The target was nitrogen regulatory protein P-II, a signalling protein that helps control nitrogen metabolism. The binder was a nanobody, numbered sequentially along its chain rather than by an antibody scheme. All structures and binding outcomes described here were computed by a model, not measured.

Target sequence: MKLVTAVVRPEKFSDVKDALEAYGVQGMTVLTVHGYGRQRGHREVYRGAEYTVDLLEKVRIETVVEDDAAQDIVTVVVSAARTGEPGDGKVWVTPVEHTVRVSTGELGDVAL

Starting nanobody: EVQLVESGGGLVQAGGSLRLSCVASGITISNAPMAWYRQPPGNERDWVATIIRKGTIYADSVKGRFTVSRDNAKNTLYLQMNSLEPEDTATYYCWDDGRDIWGQGTLVTVSS

Predicted starting complex, target first:
Amino acid sequence: MKLVTAVVRPEKFSDVKDALEAYGVQGMTVLTVHGYGRQRGHREVYRGAEYTVDLLEKVRIETVVEDDAAQDIVTVVVSAARTGEPGDGKVWVTPVEHTVRVSTGELGDVAL
Amino acid sequence: EVQLVESGGGLVQAGGSLRLSCVASGITISNAPMAWYRQPPGNERDWVATIIRKGTIYADSVKGRFTVSRDNAKNTLYLQMNSLEPEDTATYYCWDDGRDIWGQGTLVTVSS
Repeated sequence: MKLVTAVVRPEKFSDVKDALEAYGVQGMTVLTVHGYGRQRGHREVYRGAEYTVDLLEKVRIETVVEDDAAQDIVTVVVSAARTGEPGDGKVWVTPVEHTVRVSTGELGDVAL
Repeated sequence: EVQLVESGGGLVQAGGSLRLSCVASGITISNAPMAWYRQPPGNERDWVATIIRKGTIYADSVKGRFTVSRDNAKNTLYLQMNSLEPEDTATYYCWDDGRDIWGQGTLVTVSS
């Protein structure tokens, strides 16, 4: 099992969700998050106080998938989310040692 | 030198059809992940479809109307567009995800 995690632009979430469903992904967890990737050395001063530039809203998507599907799912998410501009986000894959469906106690691939 | 060259764009009336071609040179596109994108006038580039080994995934706005195919002997990716609507007016680009390569695009204009 693999966990595919994606952080994407909020305006691209609908396309990513639709692409994942069309691939056959049955479930996902969606979080609204804030992050930064610009101005990391930049400071602004306003009324004598120093500020770091604002965090940007992103959408985080998590889905647990079979090992042989993980690469396809990365490609599907990247292509659906991509604009080609800085700030498009990031996708990464982590191994999942153990999976259990909460409602039934089913294990492994059956729990998906 | 690696190139993607799109062609087949033009003016078509609503309800019409066009087939776009993307000819690759300097790389082999067989089994490679590839995508089609479009950029409506004055708007951001939108995802249209992604082809992977297990099949093709479509954006909801084109599902059922557009079909991606690949001719490995000609090193060419196709986009068959049917039941065209004025909202399909855009410059269409193909993309080789593995090498992050864009073509120059081909303009499709759908008149009402």

The site was a mostly helical surface, spanning target residues K12 to Y23 and D68 to A80, with R82 in the adjoining loop. In the starting complex, the nanobody's CDR2 laid I52 against target Y23, D72 and T75, and I57 against target A19, A22 and Y23. Nanobody P33 rested on target T75, while T50 and framework Y37 hydrogen-bonded to target S79. Framework W47 covered target D15, A19, S79 and A80, and nanobody D60 lay near the like-charged target D18. In CDR3, W95 packed against target R82 and D100 formed a salt bridge with it.

Each mutant was made from, and compared with, the best design so far. All substitutions were in the nanobody.

## Mutant 1

I57L + D97N ranked far lower than the starting design. I57 had lain against target A19, A22 and Y23, whereas D97 in CDR3 only grazed target T75 and V78. The mutant could not be placed reliably on the target. Leucine keeps the hydrophobicity but branches differently, and asparagine removes a charge; either could have mattered.

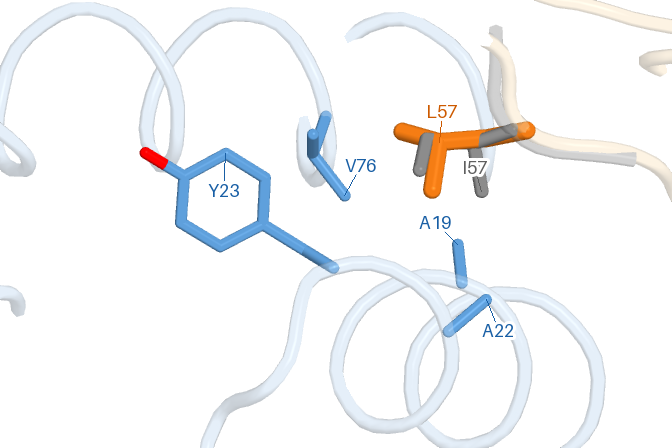
I57L beside target A19, A22, Y23 and V76, with the old side chain gray, the new one orange and target residues blue. Throughout, dashed lines are the polar contacts of just the one model drawn; some don't hold up in repeat predictions, and the text doesn't count them.

## Mutant 2

With K54I + I57K, the modelled interface deteriorated sharply, leaving no dependable binding mode. K54 in CDR2 had only skimmed target Y23, D68, A69 and D72. The pair removed a positive charge from that acidic neighbourhood and put one against the alanines and tyrosine contacted by I57, plausibly a mismatch in both places.

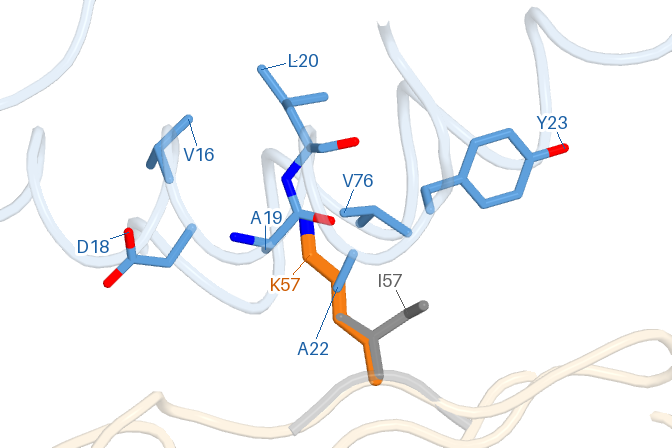
I57K laid onto the earlier pose, near target A19, A22, Y23 and V76.

## Mutant 3

I52Y + I57W was a much poorer predicted binder, and its position on the target was uncertain. Both isoleucines had packed against target Y23, from within the same loop. Their large aromatic replacements may have needed more room than the helices allowed.

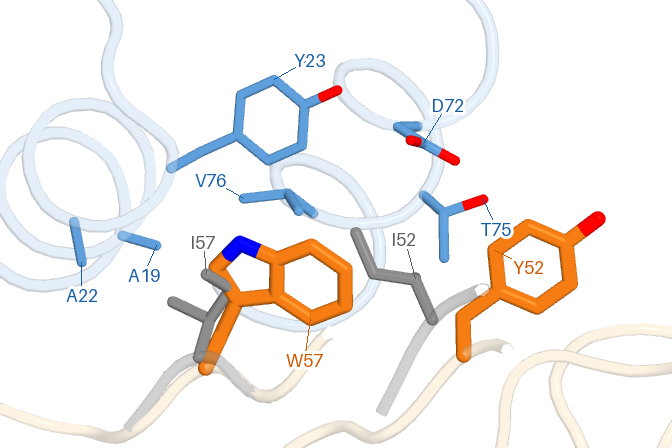
I52Y + I57W laid onto the earlier pose, with target A19, A22, Y23, D72, T75 and V76.

## Mutant 4

N31G + K54H ranked lower. N31 in CDR1 had made no persistent contact, and K54 had reached target D68 and D72 only marginally. No trustworthy complex emerged, a result that these sparse contacts did not explain.

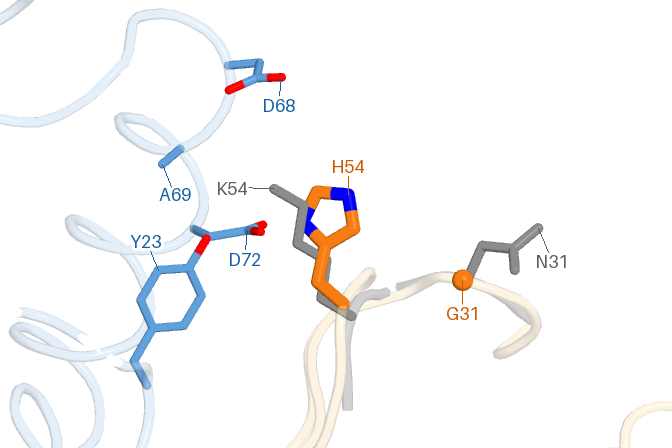
N31G + K54H, with target Y23, D68, A69 and D72.

## Mutant 5

The modelled interface deteriorated greatly with P33L + D100N, and no orientation was convincing. Leucine replaced the compact, rigid proline that had rested on target T75. Neutral asparagine could not reproduce the salt bridge from D100 to target R82. Either change could account for the decline.

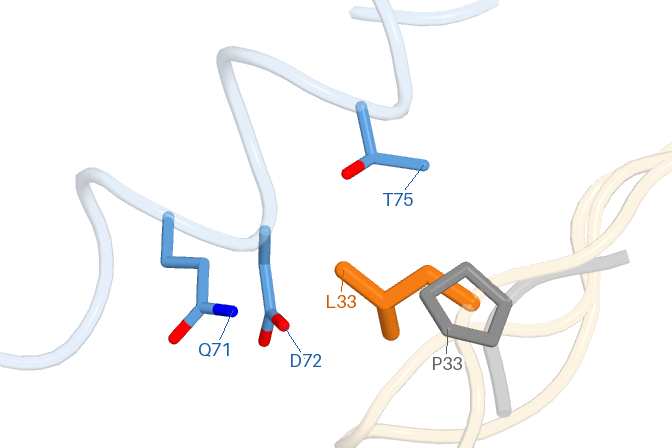
P33L beside target Q71, D72 and T75.

## Mutant 6

T50Y + W95D ranked far lower and gave no reliable complex. T50 had both packed against and hydrogen-bonded to target S79, a close fit that tyrosine probably could not match. Aspartate at position 95 complemented target R82 in charge, but gave up the broad ring that had packed against it.

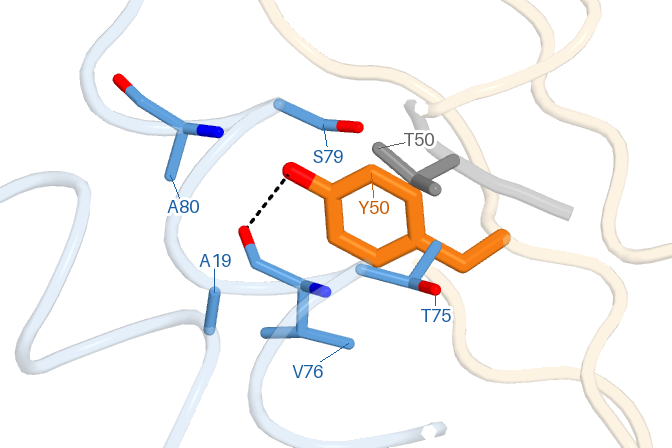
T50Y beside target A19, T75, V76, S79 and A80.

## Mutant 7

Combining I52H + K54Y produced a far poorer predicted binder, with no well-defined placement. A polar ring replaced the aliphatic side chain that had met target Y23, D72 and T75, and tyrosine replaced the loosely engaged lysine. Crowding along CDR2 was one possible cause.

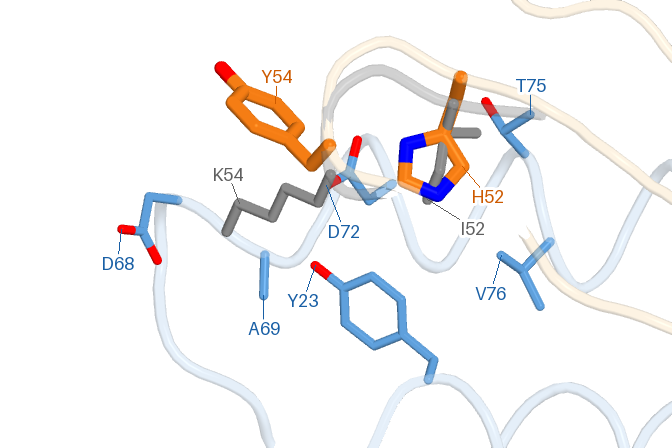
I52H + K54Y laid onto the earlier pose, with target Y23, D68, A69, D72, T75 and V76.

## Mutant 8

I52S + I57T also ranked far lower. Small hydroxyl-bearing residues replaced the isoleucines around target Y23, and the model no longer settled on a binding mode. Since neither added bulk, lost hydrophobic contact seemed a likelier reason than crowding.

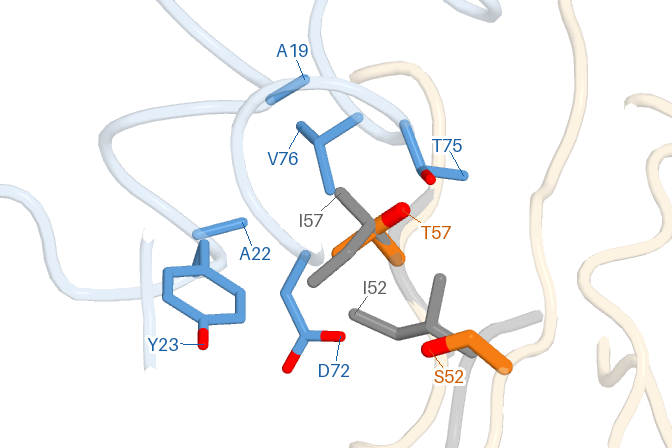
I52S + I57T laid onto the earlier pose, with target A19, A22, Y23, D72, T75 and V76.

## Mutant 9

With T50S + D97E, the modelled interface deteriorated severely and the complex became uncertain. Serine kept a hydroxyl but lacked the methyl group of T50, which may have aided packing on target S79. Glutamate lengthened the acidic side chain near target T75 and V78. The old contacts did not clearly account for so large an effect.

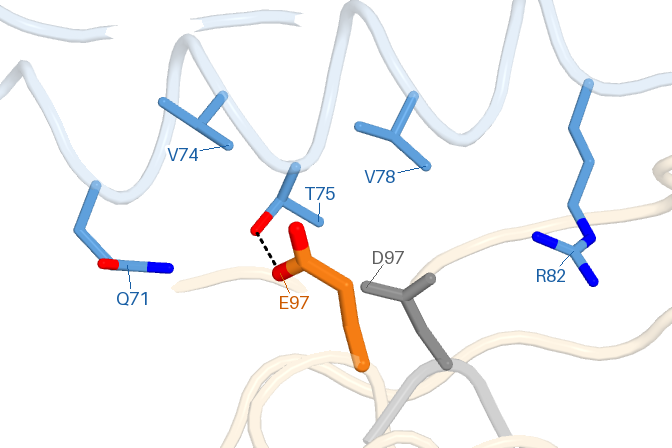
D97E beside target Q71, V74, T75, V78 and R82.

## Mutant 10

I52F + D97S was a much poorer predicted binder, again without a credible placement. D97 had made only glancing contact, whereas I52 had packed against target Y23, D72 and T75. Together with the tyrosine and histidine results, this suggested that rings fitted badly at position 52, although none was tested alone.

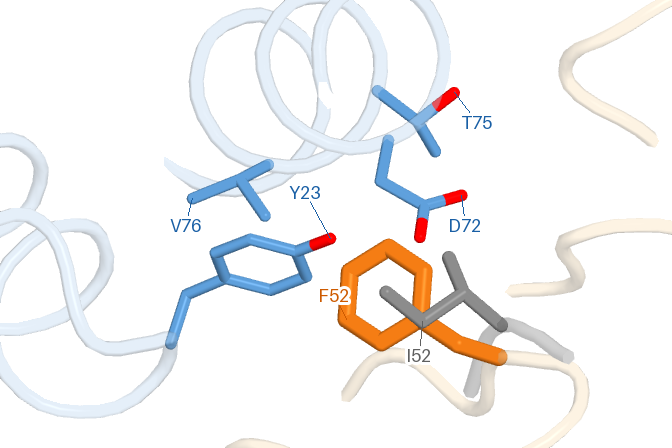
I52F beside target Y23, D72, T75 and V76.

## Mutant 11

I52V + K54H ranked higher and became the best design so far. The smaller valine retained the packing on target Y23, D72 and T75. Where lysine had scarcely engaged, H54 packed against target D72 and hydrogen-bonded to it through side chain and backbone. Elsewhere, the backbone of nanobody R53 bonded to target D72, I57 reached target V76, and D97 hydrogen-bonded to target T75.

Trimming position 52 may have let CDR2 sit closer. K54H had ranked lower alongside N31G, so its value could not be judged apart from its partner.

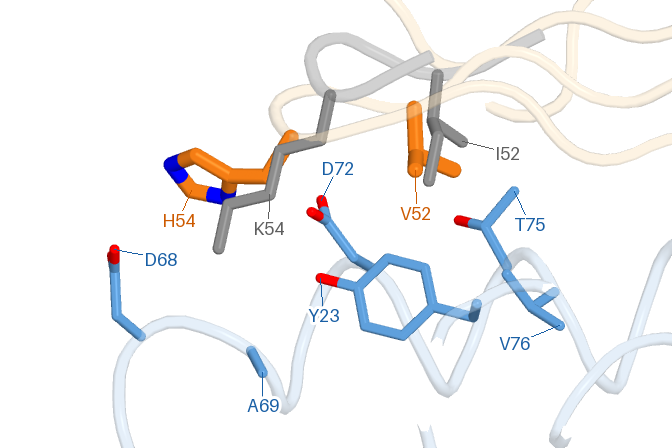
I52V + K54H, with target Y23, D68, A69, D72, T75 and V76.

## Mutant 12

R53S + D97I ranked lower than mutant 11. S53 kept the backbone hydrogen bond to target D72 and added another, and nanobody Y37 gained one to the backbone of target R82. I97 still packed on target T75 but could not hydrogen-bond to it. That loss, or removal of a positive charge near the target's aspartates, may have outweighed the gains.

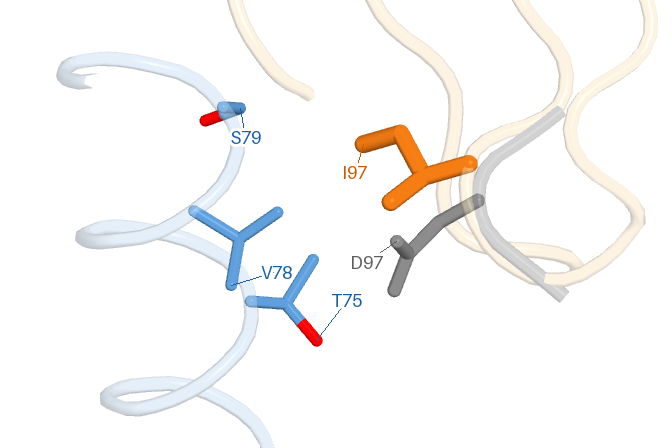
D97I beside target T75, V78 and S79.

## Mutant 13

The modelled interface deteriorated markedly with R53F + D97L. F53 preserved the backbone bond to target D72, while L97 exchanged the hydrogen bond to target T75 for packing that extended to target V78. The contacts changed too little to explain the size of the drop, though an uncharged ring may have suited the acidic surroundings of position 53 poorly.

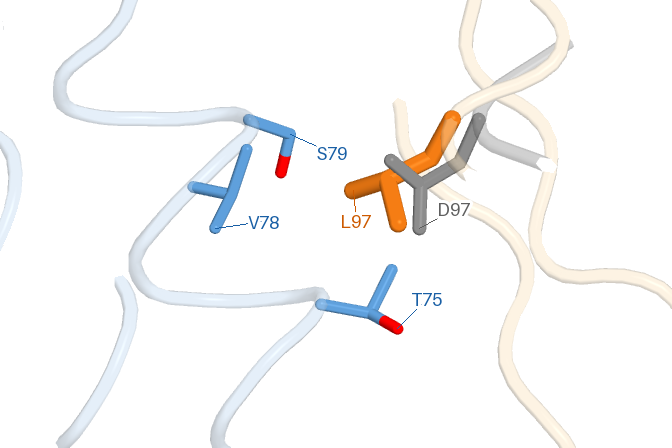
D97L beside target T75, V78 and S79.

## Mutant 14

A35I + D97T was a poorer predicted binder. A35 in CDR1 had only brushed target S79, whereas isoleucine packed against both it and target T75. However, nanobody T50 and W95 lost their packing on S79, and T97 kept just a faint contact with T75, without the hydrogen bond. The larger residue at position 35 may have displaced its neighbours.

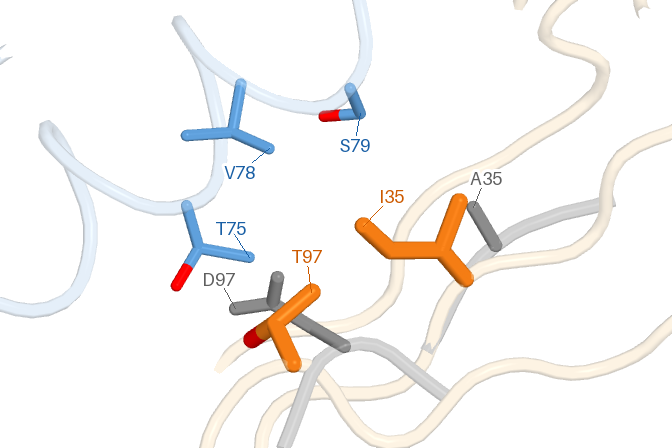
A35I + D97T, with target T75, V78 and S79.

## Mutant 15

P33K + R53T ranked far lower and could not be positioned with confidence. A long, charged side chain replaced the proline on target T75, and the residue whose backbone bonded to target D72 lost its charge. As with P33L, a poor fit at position 33 was possible but was not isolated.

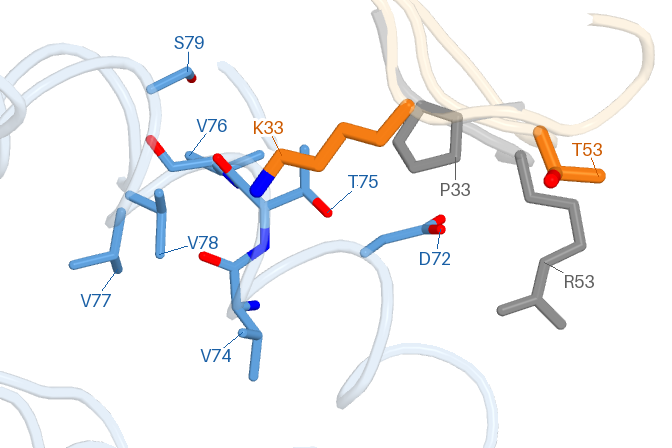
P33K + R53T laid onto the earlier pose, near target D72, T75, V78 and S79.

## Mutant 16

With R53K + I57V, the modelled interface improved, and this mutant succeeded mutant 11 as the best design so far. K53 kept the backbone bond to target D72 and added a salt bridge to target D68. V57 preserved the packing on target A19, A22, Y23 and V76, while nanobody V52 reached target V76 and H54 reached target Y23. Charge pairing, a snugger loop, or both could have been responsible.

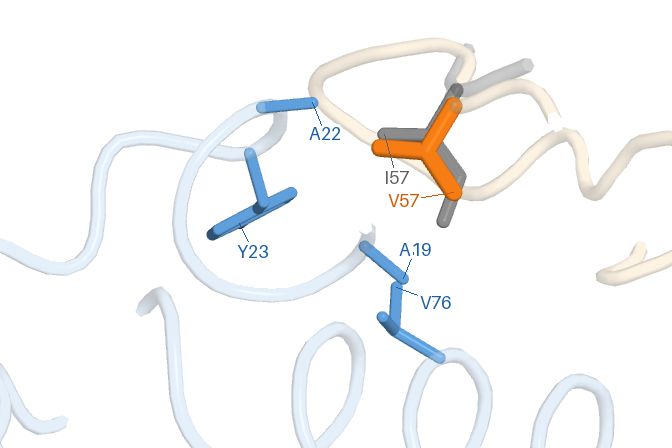
I57V beside target A19, A22, Y23 and V76.

## Mutant 17

D97Y + G98D was a better predicted binder than mutant 16, and both substitutions were kept. Y97 gave up the hydrogen bond to target T75 but packed against T75 and V78, and framework W102 gained contact with target R82. Position 98 made no lasting contact before or after. Leucine had reached the same target residues in a lower-ranking mutant, so the gain may have reflected the ring's shape, an indirect effect of D98 or the changed background.

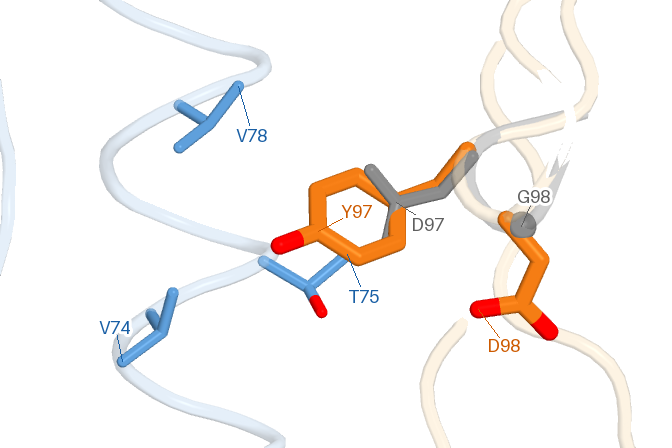
D97Y + G98D, with target V74, T75 and V78.

## Mutant 18

T50L + Y97F ranked lower than mutant 17. F97 packed on target T75 and V78 as tyrosine had. L50 lost the hydrogen bond to target S79 and contacted target V76, from which nanobody V52 and V57 withdrew. Nanobody H54 gained a bond to the backbone of target D68, but D46 approached the like-charged target D15. These shifts pointed towards position 50, without excluding a role for the tyrosine hydroxyl.

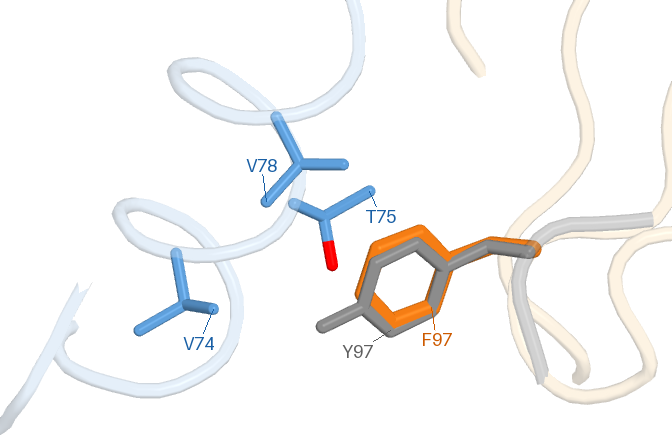
Y97F beside target V74, T75 and V78.

## The final design

Mutant 17 was the best overall, carrying I52V + R53K + K54H + I57V + D97Y + G98D. It ranked far higher than the starting nanobody, and its interface was predicted with confidence.

Final sequence: EVQLVESGGGLVQAGGSLRLSCVASGITISNAPMAWYRQPPGNERDWVATIVKHGTVYADSVKGRFTVSRDNAKNTLYLQMNSLEPEDTATYYCWDYDRDIWGQGTLVTVSS

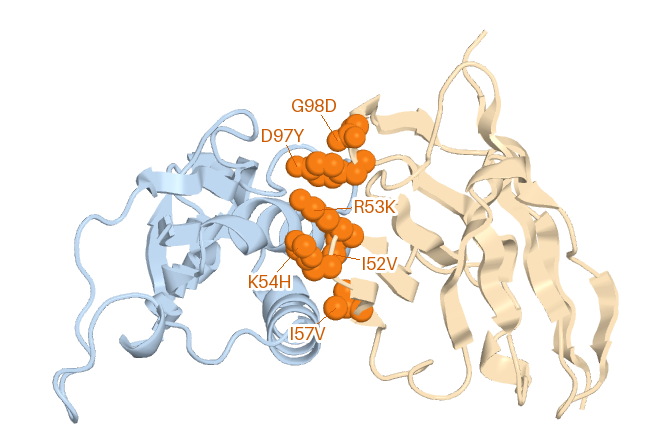
The final complex, with the target pale blue, the nanobody pale orange and side chains differing from the start as orange spheres.

## What the predictions favored

Because substitutions came in pairs, preferences at single positions remained inferences. The predictions favored compact hydrophobic residues, here valines, at nanobody positions 52 and 57, over the patch around target Y23 and V76. Between them, K53 and H54 anchored the loop through backbone hydrogen bonds to target D72. A positive charge at position 53 appeared to suit this acidic edge, although the salt bridge to target D68 was not seen in the final model.

Along the same target helix, the favored design used nanobody P33 and an aromatic Y97 against T75, with Y97 also covering V78. Nanobody Y37 and T50 hydrogen-bonded to target S79, and W47 covered target A19, S79 and A80. Target R82 was met by the rings of nanobody W95 and W102 and the negative charge of D100.

The predictions argued against rings or polar residues at positions 52 and 57, leucine at 57, added bulk at 33, 35 or 50, and loss of the threonine at 50 or the partners of target R82. Overall, they favored a close-fitting CDR2, with large aromatic side chains reserved for CDR3 and the framework.